The target was large ribosomal subunit protein bL12 from the Terrabacteria group.

Target sequence: MAITKDDIIKALEDMKLAELNELVKAIEDHFEVVAAAAVAAPAADGGATTGALTEVDVVLTDAGQSKVAVIKLVGQLTGKGLMDAKAVVEKLPAIIKAKVKPEEGEEIKGQLVAAGATVELK

Starting minibinder sequence: SMSVAQRVDIALQRIMNLFDALAKDDSEDAKMIRRILKDLGRLLAIVERFPPDSPPAVTLISLVEMIGIVLYRRARRLN

Structure prediction before any mutation:
């Protein structure tokens, strides 16, 4: 017998909240393994020495009108879950990336500004 | 038909709305629901790490959507 979406929803509704919480954690663990297997290792950065303050902080100062898009970008940039990224976006100004090369900082600023945010490089 | 990316945006908005609606509810059930909503936010971030519309992304967003429905219904039974 094929399991339908309604069958799954009914099963989930019968679970206690504590059991549902454990289920969600198990789902997370499973898909983290699947996603980690698909991720290419970061290229080793050959530690280029910067002899002066050539690093910038990417500071988000305003989320703008497209808050969902900004939250998603912040989640991607910080590695946080999207609800944690939401908390960051709700407590501005916030450093999204610290001590990055100016070129990387400008790229990140460009992505955030394209999503409607206001960003400073400090 | 909606893409996975569009489904993530909708799911995130619904999760955020429900979380905020429960923000001042100090009952143990509301606290647990908010905790699960945070975990769903983590699942949405994982969905976005897969290739667009890939089988694992479709499976995971579907799970988030179904769990979201259940949490919404549970939250409605709170005051």
């Amino acid at each position: 017998m094929a399991i339908t979406k309604d069958d799954i929803i009914k099963a989930l509704e019968d679970m206690k909240l504590a059991e549902l919480n454990e289920l969600v954690k198990a789902i997370e663990d499973h898909f983290e393994v699947v996603a980690a297997a698909a991720v290419a290792a970061p290229a080793a950065d050959g530690g280029a020495t910067t002899g002066a303050l050539t690093e910038v902080d990417v500071v988000l100062t305003d989320a703008g009108q497209s808050k969902v898009a900004v939250i998603k970008l912040v989640g991607q940039l910080t590695g946080k879950g999207l609800m944690d990224a939401k908390a960051v976006v709700e407590k501005l100004p916030a450093i999204i990336k610290a001590k990055v090369k100016p070129e990387e900082g400008e790229e990140i600023k460009g992505q955030l500004v394209a999503a409607g945010a206001t960003v400073e490089l400090k | 038909s909606m893409s996975v990316a569009q489904r993530v945006d909708i799911a995130l908005q619904r999760i955020m709305n429900l979380f905020d609606a429960l923000a001042k509810d100090d009952s143990e059930d509301a606290k647990m629901i908010r905790r699960i909503l945070k975990d769903l936010g983590r699942l949405l971030a994982i969905v976005e790490r897969f290739p667009p519309d890939s089988p694992p992304a479709v499976t995971l967003i579907s799970l988030v959507e179904m769990i979201g429905i259940v949490l919404y219904r549970r939250a409605r039974r709170l005051n």

Every structure and binding outcome described here was predicted by computation, not measured.

## Candidate 1

L12I + F50R was predicted to boost binding. In the binder's first helix, Leu12 had touched target Leu82, and Ile12 also reached Val68 and Lys72. In a binder loop, Phe50 had packed against target Phe31, Val34 and Ala35; Arg50 kept Ala35 and hydrogen-bonded to the Phe31 backbone. Either edit could have been responsible, and both were kept.

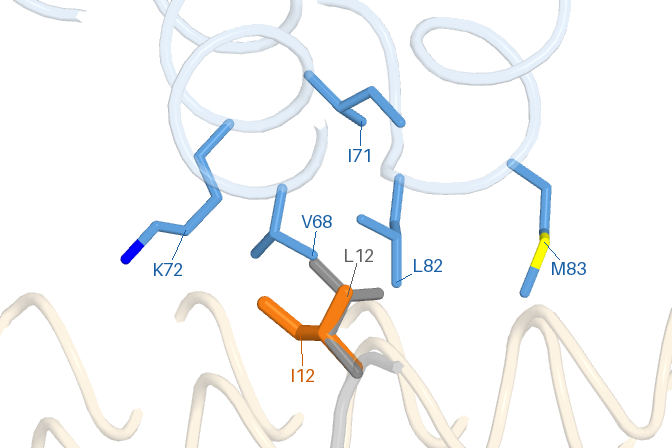
L12I, with the old side chain in gray, the new one in orange, and target Val68, Ile71, Lys72, Leu82 and Met83 in blue. Here and below, any dashes link polar atoms that lie close in one sampled model; some don't hold up in repeat predictions, and the text doesn't count them.

## Candidate 2

With F19W, predicted affinity increased again. This first-helix position lay against target Met83 both before and after the edit. Tryptophan's broader ring may have covered the nonpolar methionine better, although it found no new partner. Binder Leu43 and Ile46 also picked up contacts with target Val24 and Glu28, respectively. Trp19 joined the best design so far.

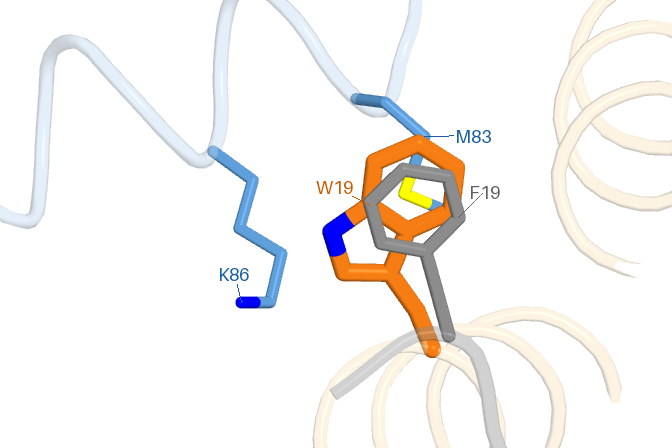
F19W beside target Met83 and Lys86.

## Candidate 3

E48I gave a poorer predicted binder. In the binder's second helix, Glu48 had packed against target Lys72 and formed a salt bridge with it. Ile48 touched Lys72, Gln76 and Leu82 but had no charge to offer. In this design, which carried Ile12, the extra packing apparently did not repay the lost bridge. The edit was not adopted.

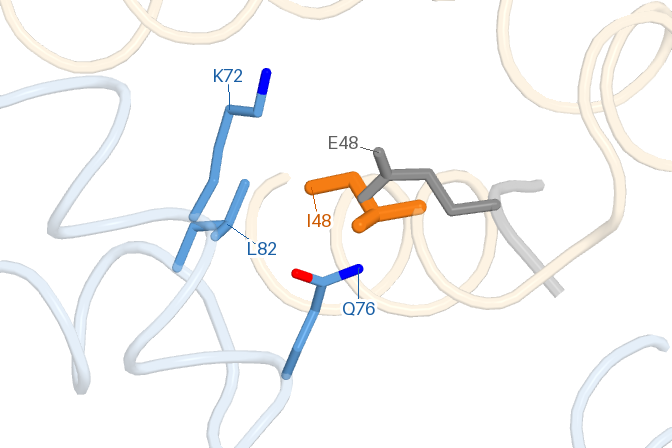
E48I with target Lys72, Gln76 and Leu82.

## Candidate 4

E48I + R74K was a predicted loss. Binder Ile48 again traded the bridge to target Lys72 for wider packing. In the third helix, Lys74 preserved Arg74's hydrogen bonds to the backbone of target Glu13 and Met15, and also touched Leu17. The lysine evidently did not rescue E48I, and the pair was dropped.

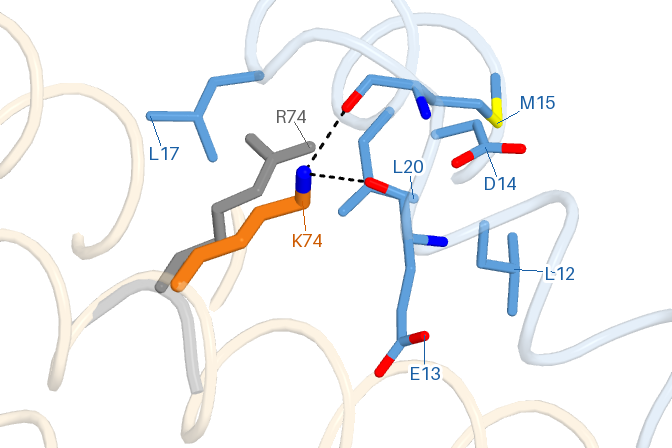
R74K near target Glu13, Met15 and Leu17.

## Candidate 5

D20Q was predicted to diminish binding sharply. Asp20, in the binder's first helix, had formed a salt bridge with target Lys86 despite the like charge of nearby Glu90. Neutral Gln20 only grazed Lys86. The attraction to the lysine probably mattered much more than any repulsion from the glutamate, and Asp20 stayed.

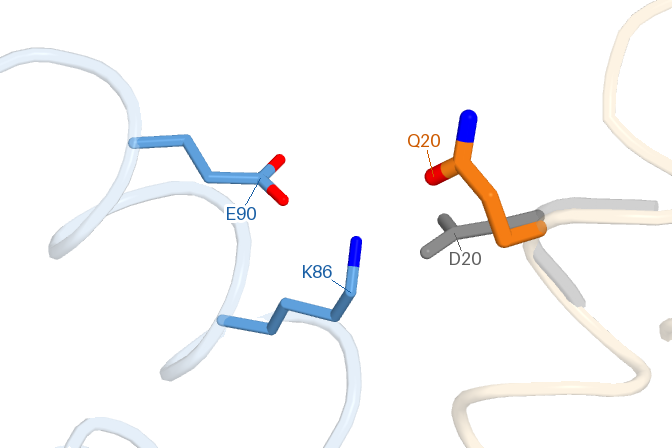
D20Q with target Lys86 and Glu90.

## Candidate 6

R74K + R76K left predicted affinity about the same. Binder Lys74 maintained the hydrogen bonds to the target backbone and added a contact with Leu17, while binder position 76 had no consistent partner as either residue. Both edits conserved positive charge, which may explain their small effect. Neither was carried forward.

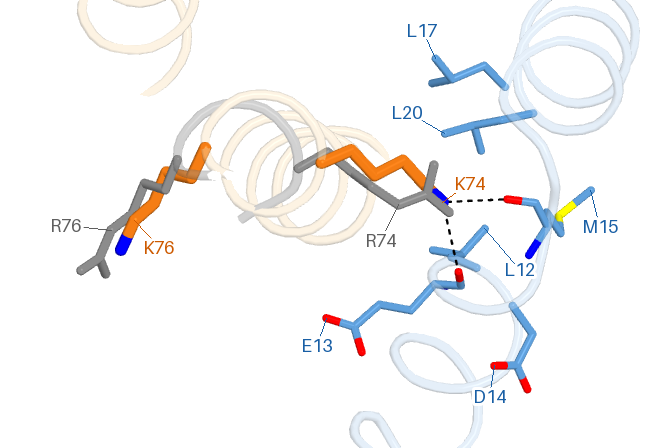
R74K + R76K, with target Glu13, Met15 and Leu17 among the residues drawn.

## Candidate 7

I69Y brought neither a clear predicted gain nor a loss. In the binder's third helix, Ile69 had only brushed target Ile9, whereas the larger Tyr69 packed against it. Closer contact at this seemingly peripheral spot was not enough to displace the best design so far.

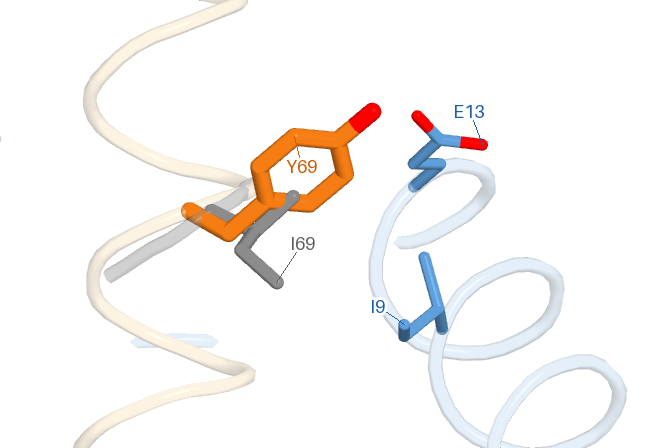
I69Y beside target Ile9 and Glu13.

## Candidate 8

L43V + V70A made little difference to predicted binding. Leu43, in the binder's second helix, had touched target Val24, Ile27 and Glu28; the shorter valine reached only Glu28. In the third helix, Ala70 retained Val70's contacts with target Leu12 and Glu13. New packing by binder Ile69, Leu71 and Arg73 may have compensated for the trimming. The edits were set aside.

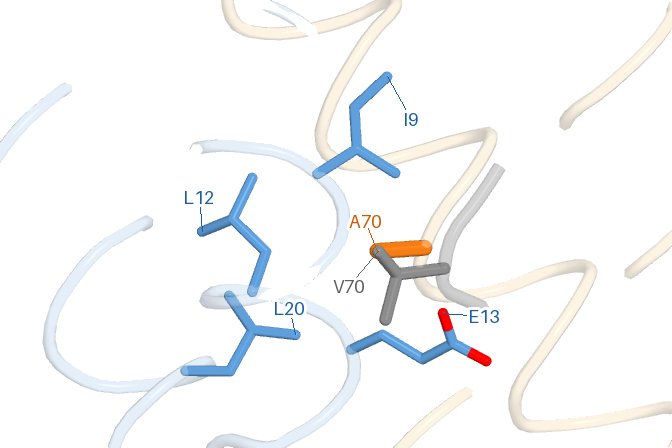
V70A with target Ile9, Leu12, Glu13 and Leu20.

## Candidate 9

I12L + E48I produced a better predicted binder. Restored to leucine, binder position 12 let go of target Val68 and Lys72 but kept Leu82. Binder Ile48 replaced the salt bridge with packing on Lys72, Gln76 and Leu82. Nearby, binder Leu44 met Leu82, Gly41 formed a backbone-to-backbone hydrogen bond with it, and Lys38 paired with target Asp84.

Only position 12 separated this design from candidate 3, so leucine was the better partner for Ile48. Perhaps two isoleucines fitted awkwardly around the same Lys72 and Leu82. This became the best design so far.

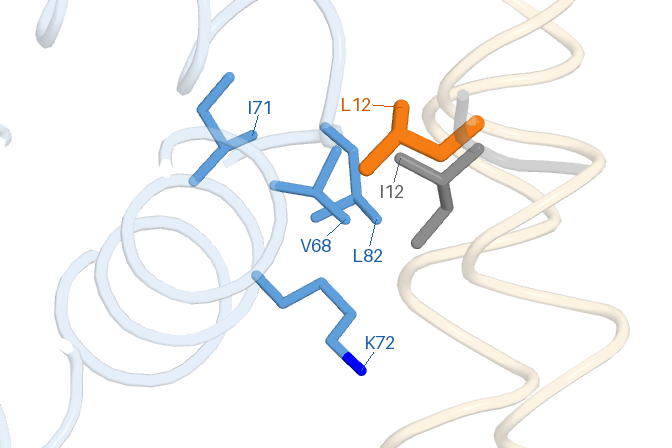
I12L with target Val68, Ile71, Lys72 and Leu82.

## Candidate 10

Predicted affinity decreased with M32Q + I48E. Met32, in the binder's second helix, had spread across target Leu17, Ala18 and Asn21, but the more polar glutamine touched only Leu17. Binder Glu48 recovered the bridge to target Lys72 while losing Gln76 and Leu82. Both edits reduced packing, so either could have contributed, and both were discarded.

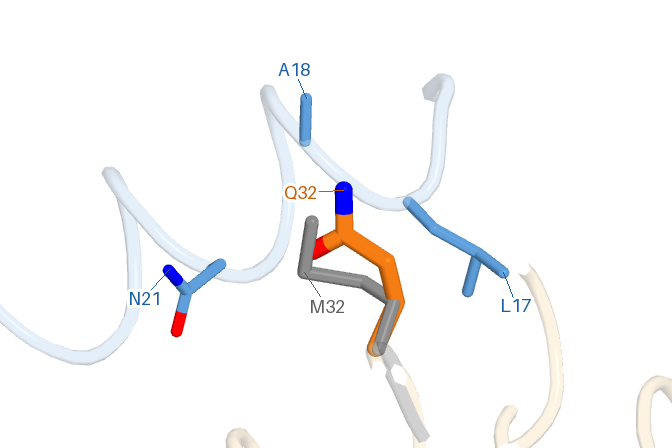
M32Q beside target Leu17, Ala18 and Asn21.

## Candidate 11

A45E was predicted to diminish binding. Ala45, in the binder's second helix, had sat against target Leu82. Glutamate made only glancing contact with Gly75, Gln76, Lys80 and Leu82, and binder Ile48 lost its hold on Leu82. A larger, charged side chain probably disturbed this nonpolar cluster, so alanine remained.

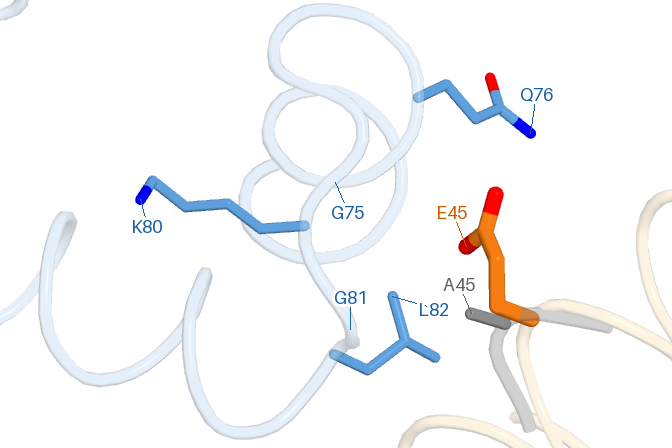
A45E among target Gly75, Gln76, Lys80, Gly81 and Leu82.

## Candidate 12

R74K alone left predicted affinity essentially unchanged. Like the arginine, binder Lys74 donated hydrogen bonds to the backbone of target Glu13 and Met15, and its added contact with Leu17 brought no evident benefit. Either basic side chain seemed able to serve these backbone oxygens. Arg74 was retained.

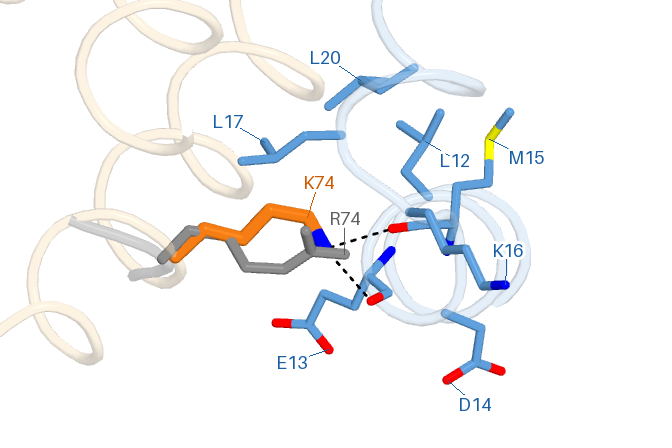
R74K alongside target residues including Glu13, Met15 and Leu17.

## Candidate 13

D9E resulted in a predicted loss. Asp9, in the binder's first helix, had packed on target Val68 and formed a salt bridge with Lys72. Glu9 did both and also packed on Lys72, so the contacts did not explain the decline. The longer side chain may have been costlier to hold in place. Asp9 stayed.

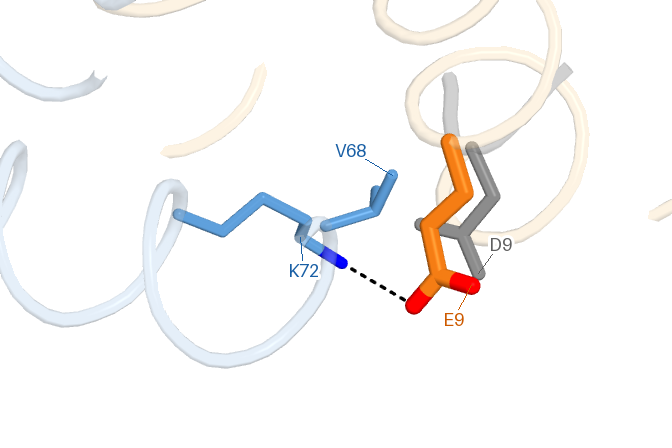
D9E with target Val68 and Lys72.

## Candidate 14

D20E + G41A gave a much poorer predicted binder. Binder Glu20 preserved the bridge to target Lys86, still close to Glu90. In the second helix, Ala41 packed on target Leu82 and Met83, but Gly41's backbone hydrogen bond to Leu82 disappeared, as did packing by binder Asp9, Ile15 and Ile48. The added methyl group may have wedged the chains apart, though a cost from Glu20 could not be excluded. Neither edit was kept.

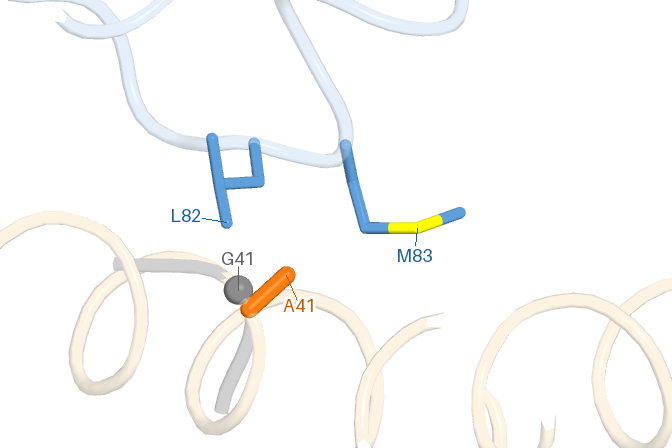
G41A beside target Leu82 and Met83.

## Candidate 15

With I48E + R74K, predicted affinity decreased. Binder Glu48 bridged to target Lys72 but gave up Ile48's packing on Lys72, Gln76 and Leu82, while binder Lys74 kept its hydrogen bonds. Since R74K alone had been neutral, I48E was the likely cause: with Leu12 in the binder, packing seemed worth more here than charge. The pair was rejected.

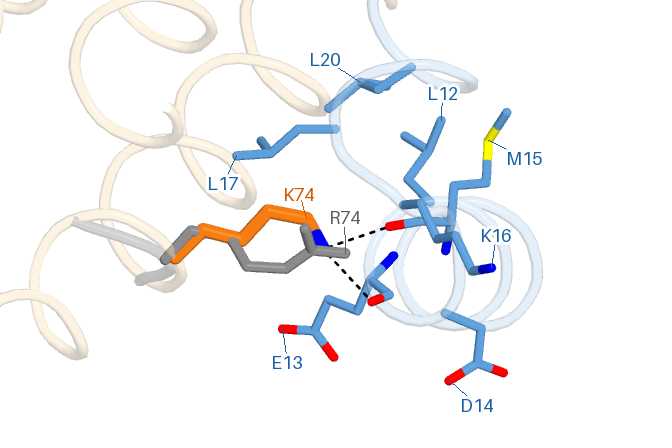
R74K with target Glu13, Met15, Leu17 and their neighbors.

## Candidate 16

L44I + T59S was predicted to diminish binding. In the binder's second helix, Ile44 touched target Leu82 as leucine had, but Ile48 lost that contact. In the third helix, Ser59 lacked threonine's methyl group and largely withdrew from target Phe31. Looser packing at either site could have been responsible, and both edits were dropped.

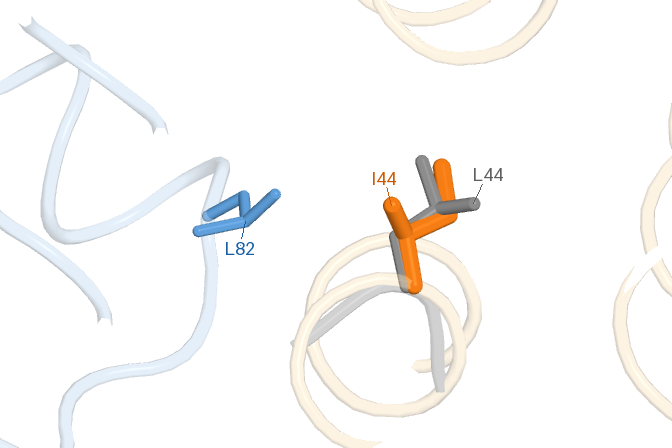
L44I next to target Leu82.

## Candidate 17

D9L + R42I caused a large predicted loss. Binder Asp9 had formed a salt bridge with target Lys72, and Arg42, in the second helix, had formed one with Glu28 while also touching Gly81. This candidate could not be placed reliably on the target, so its new contacts were unknown. Removing both charged partners was a plausible cause, but the edits' separate effects were unresolved. Neither was adopted.

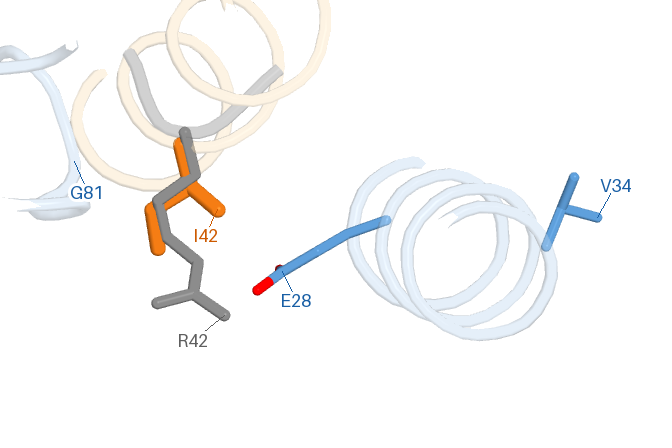
R42I with target Glu28, Val34 and Gly81.

## The resulting design

Candidate 9 was the best overall, a far better predicted binder than the start, with a confidently modelled interface. Its net edits were F19W + E48I + F50R.

Final sequence: SMSVAQRVDIALQRIMNLWDALAKDDSEDAKMIRRILKDLGRLLAIVIRRPPDSPPAVTLISLVEMIGIVLYRRARRLN

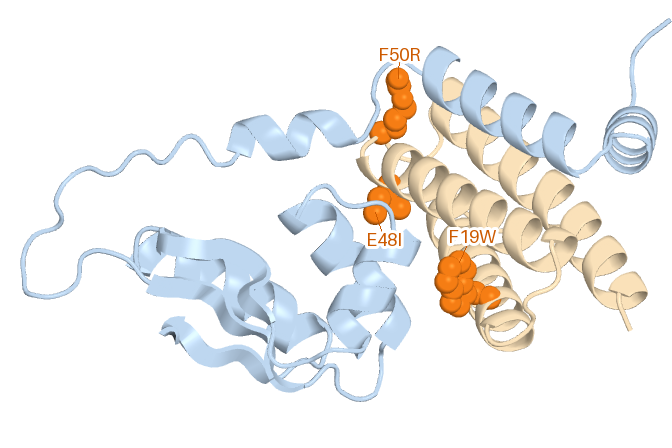
The whole final complex, with the target in pale blue, the binder in pale orange, and side chains that differ from the start as orange spheres.

## What the predictions favored

Around target Leu82 and Met83, the predictions favored close nonpolar packing: binder Trp19, a small Ala45, and Ile48 provided it was paired with Leu12. Gly41 and Leu44 appeared worth preserving, though they were changed only alongside other edits.

Salt bridges complemented this packing. The predictions favored aspartate at binder position 20, facing target Lys86, and at position 9, facing Lys72. On less direct evidence, they supported binder Arg42 opposite Glu28.

Along the target's first helices, the modelled interface rested on largely nonpolar contacts from binder Met32, Ile36, Leu40, Thr59, Leu60, Leu63, Met66 and Ile67, most of them untested. Binder position 74 accepted arginine or lysine against the target backbone, and positions 43, 69 and 70 tolerated the size changes tried.

The predictions argued against neutralizing binder Asp20, lengthening Asp9, placing glutamate at 45, combining Ile12 with Ile48, or stripping the charges from positions 9 and 42 together.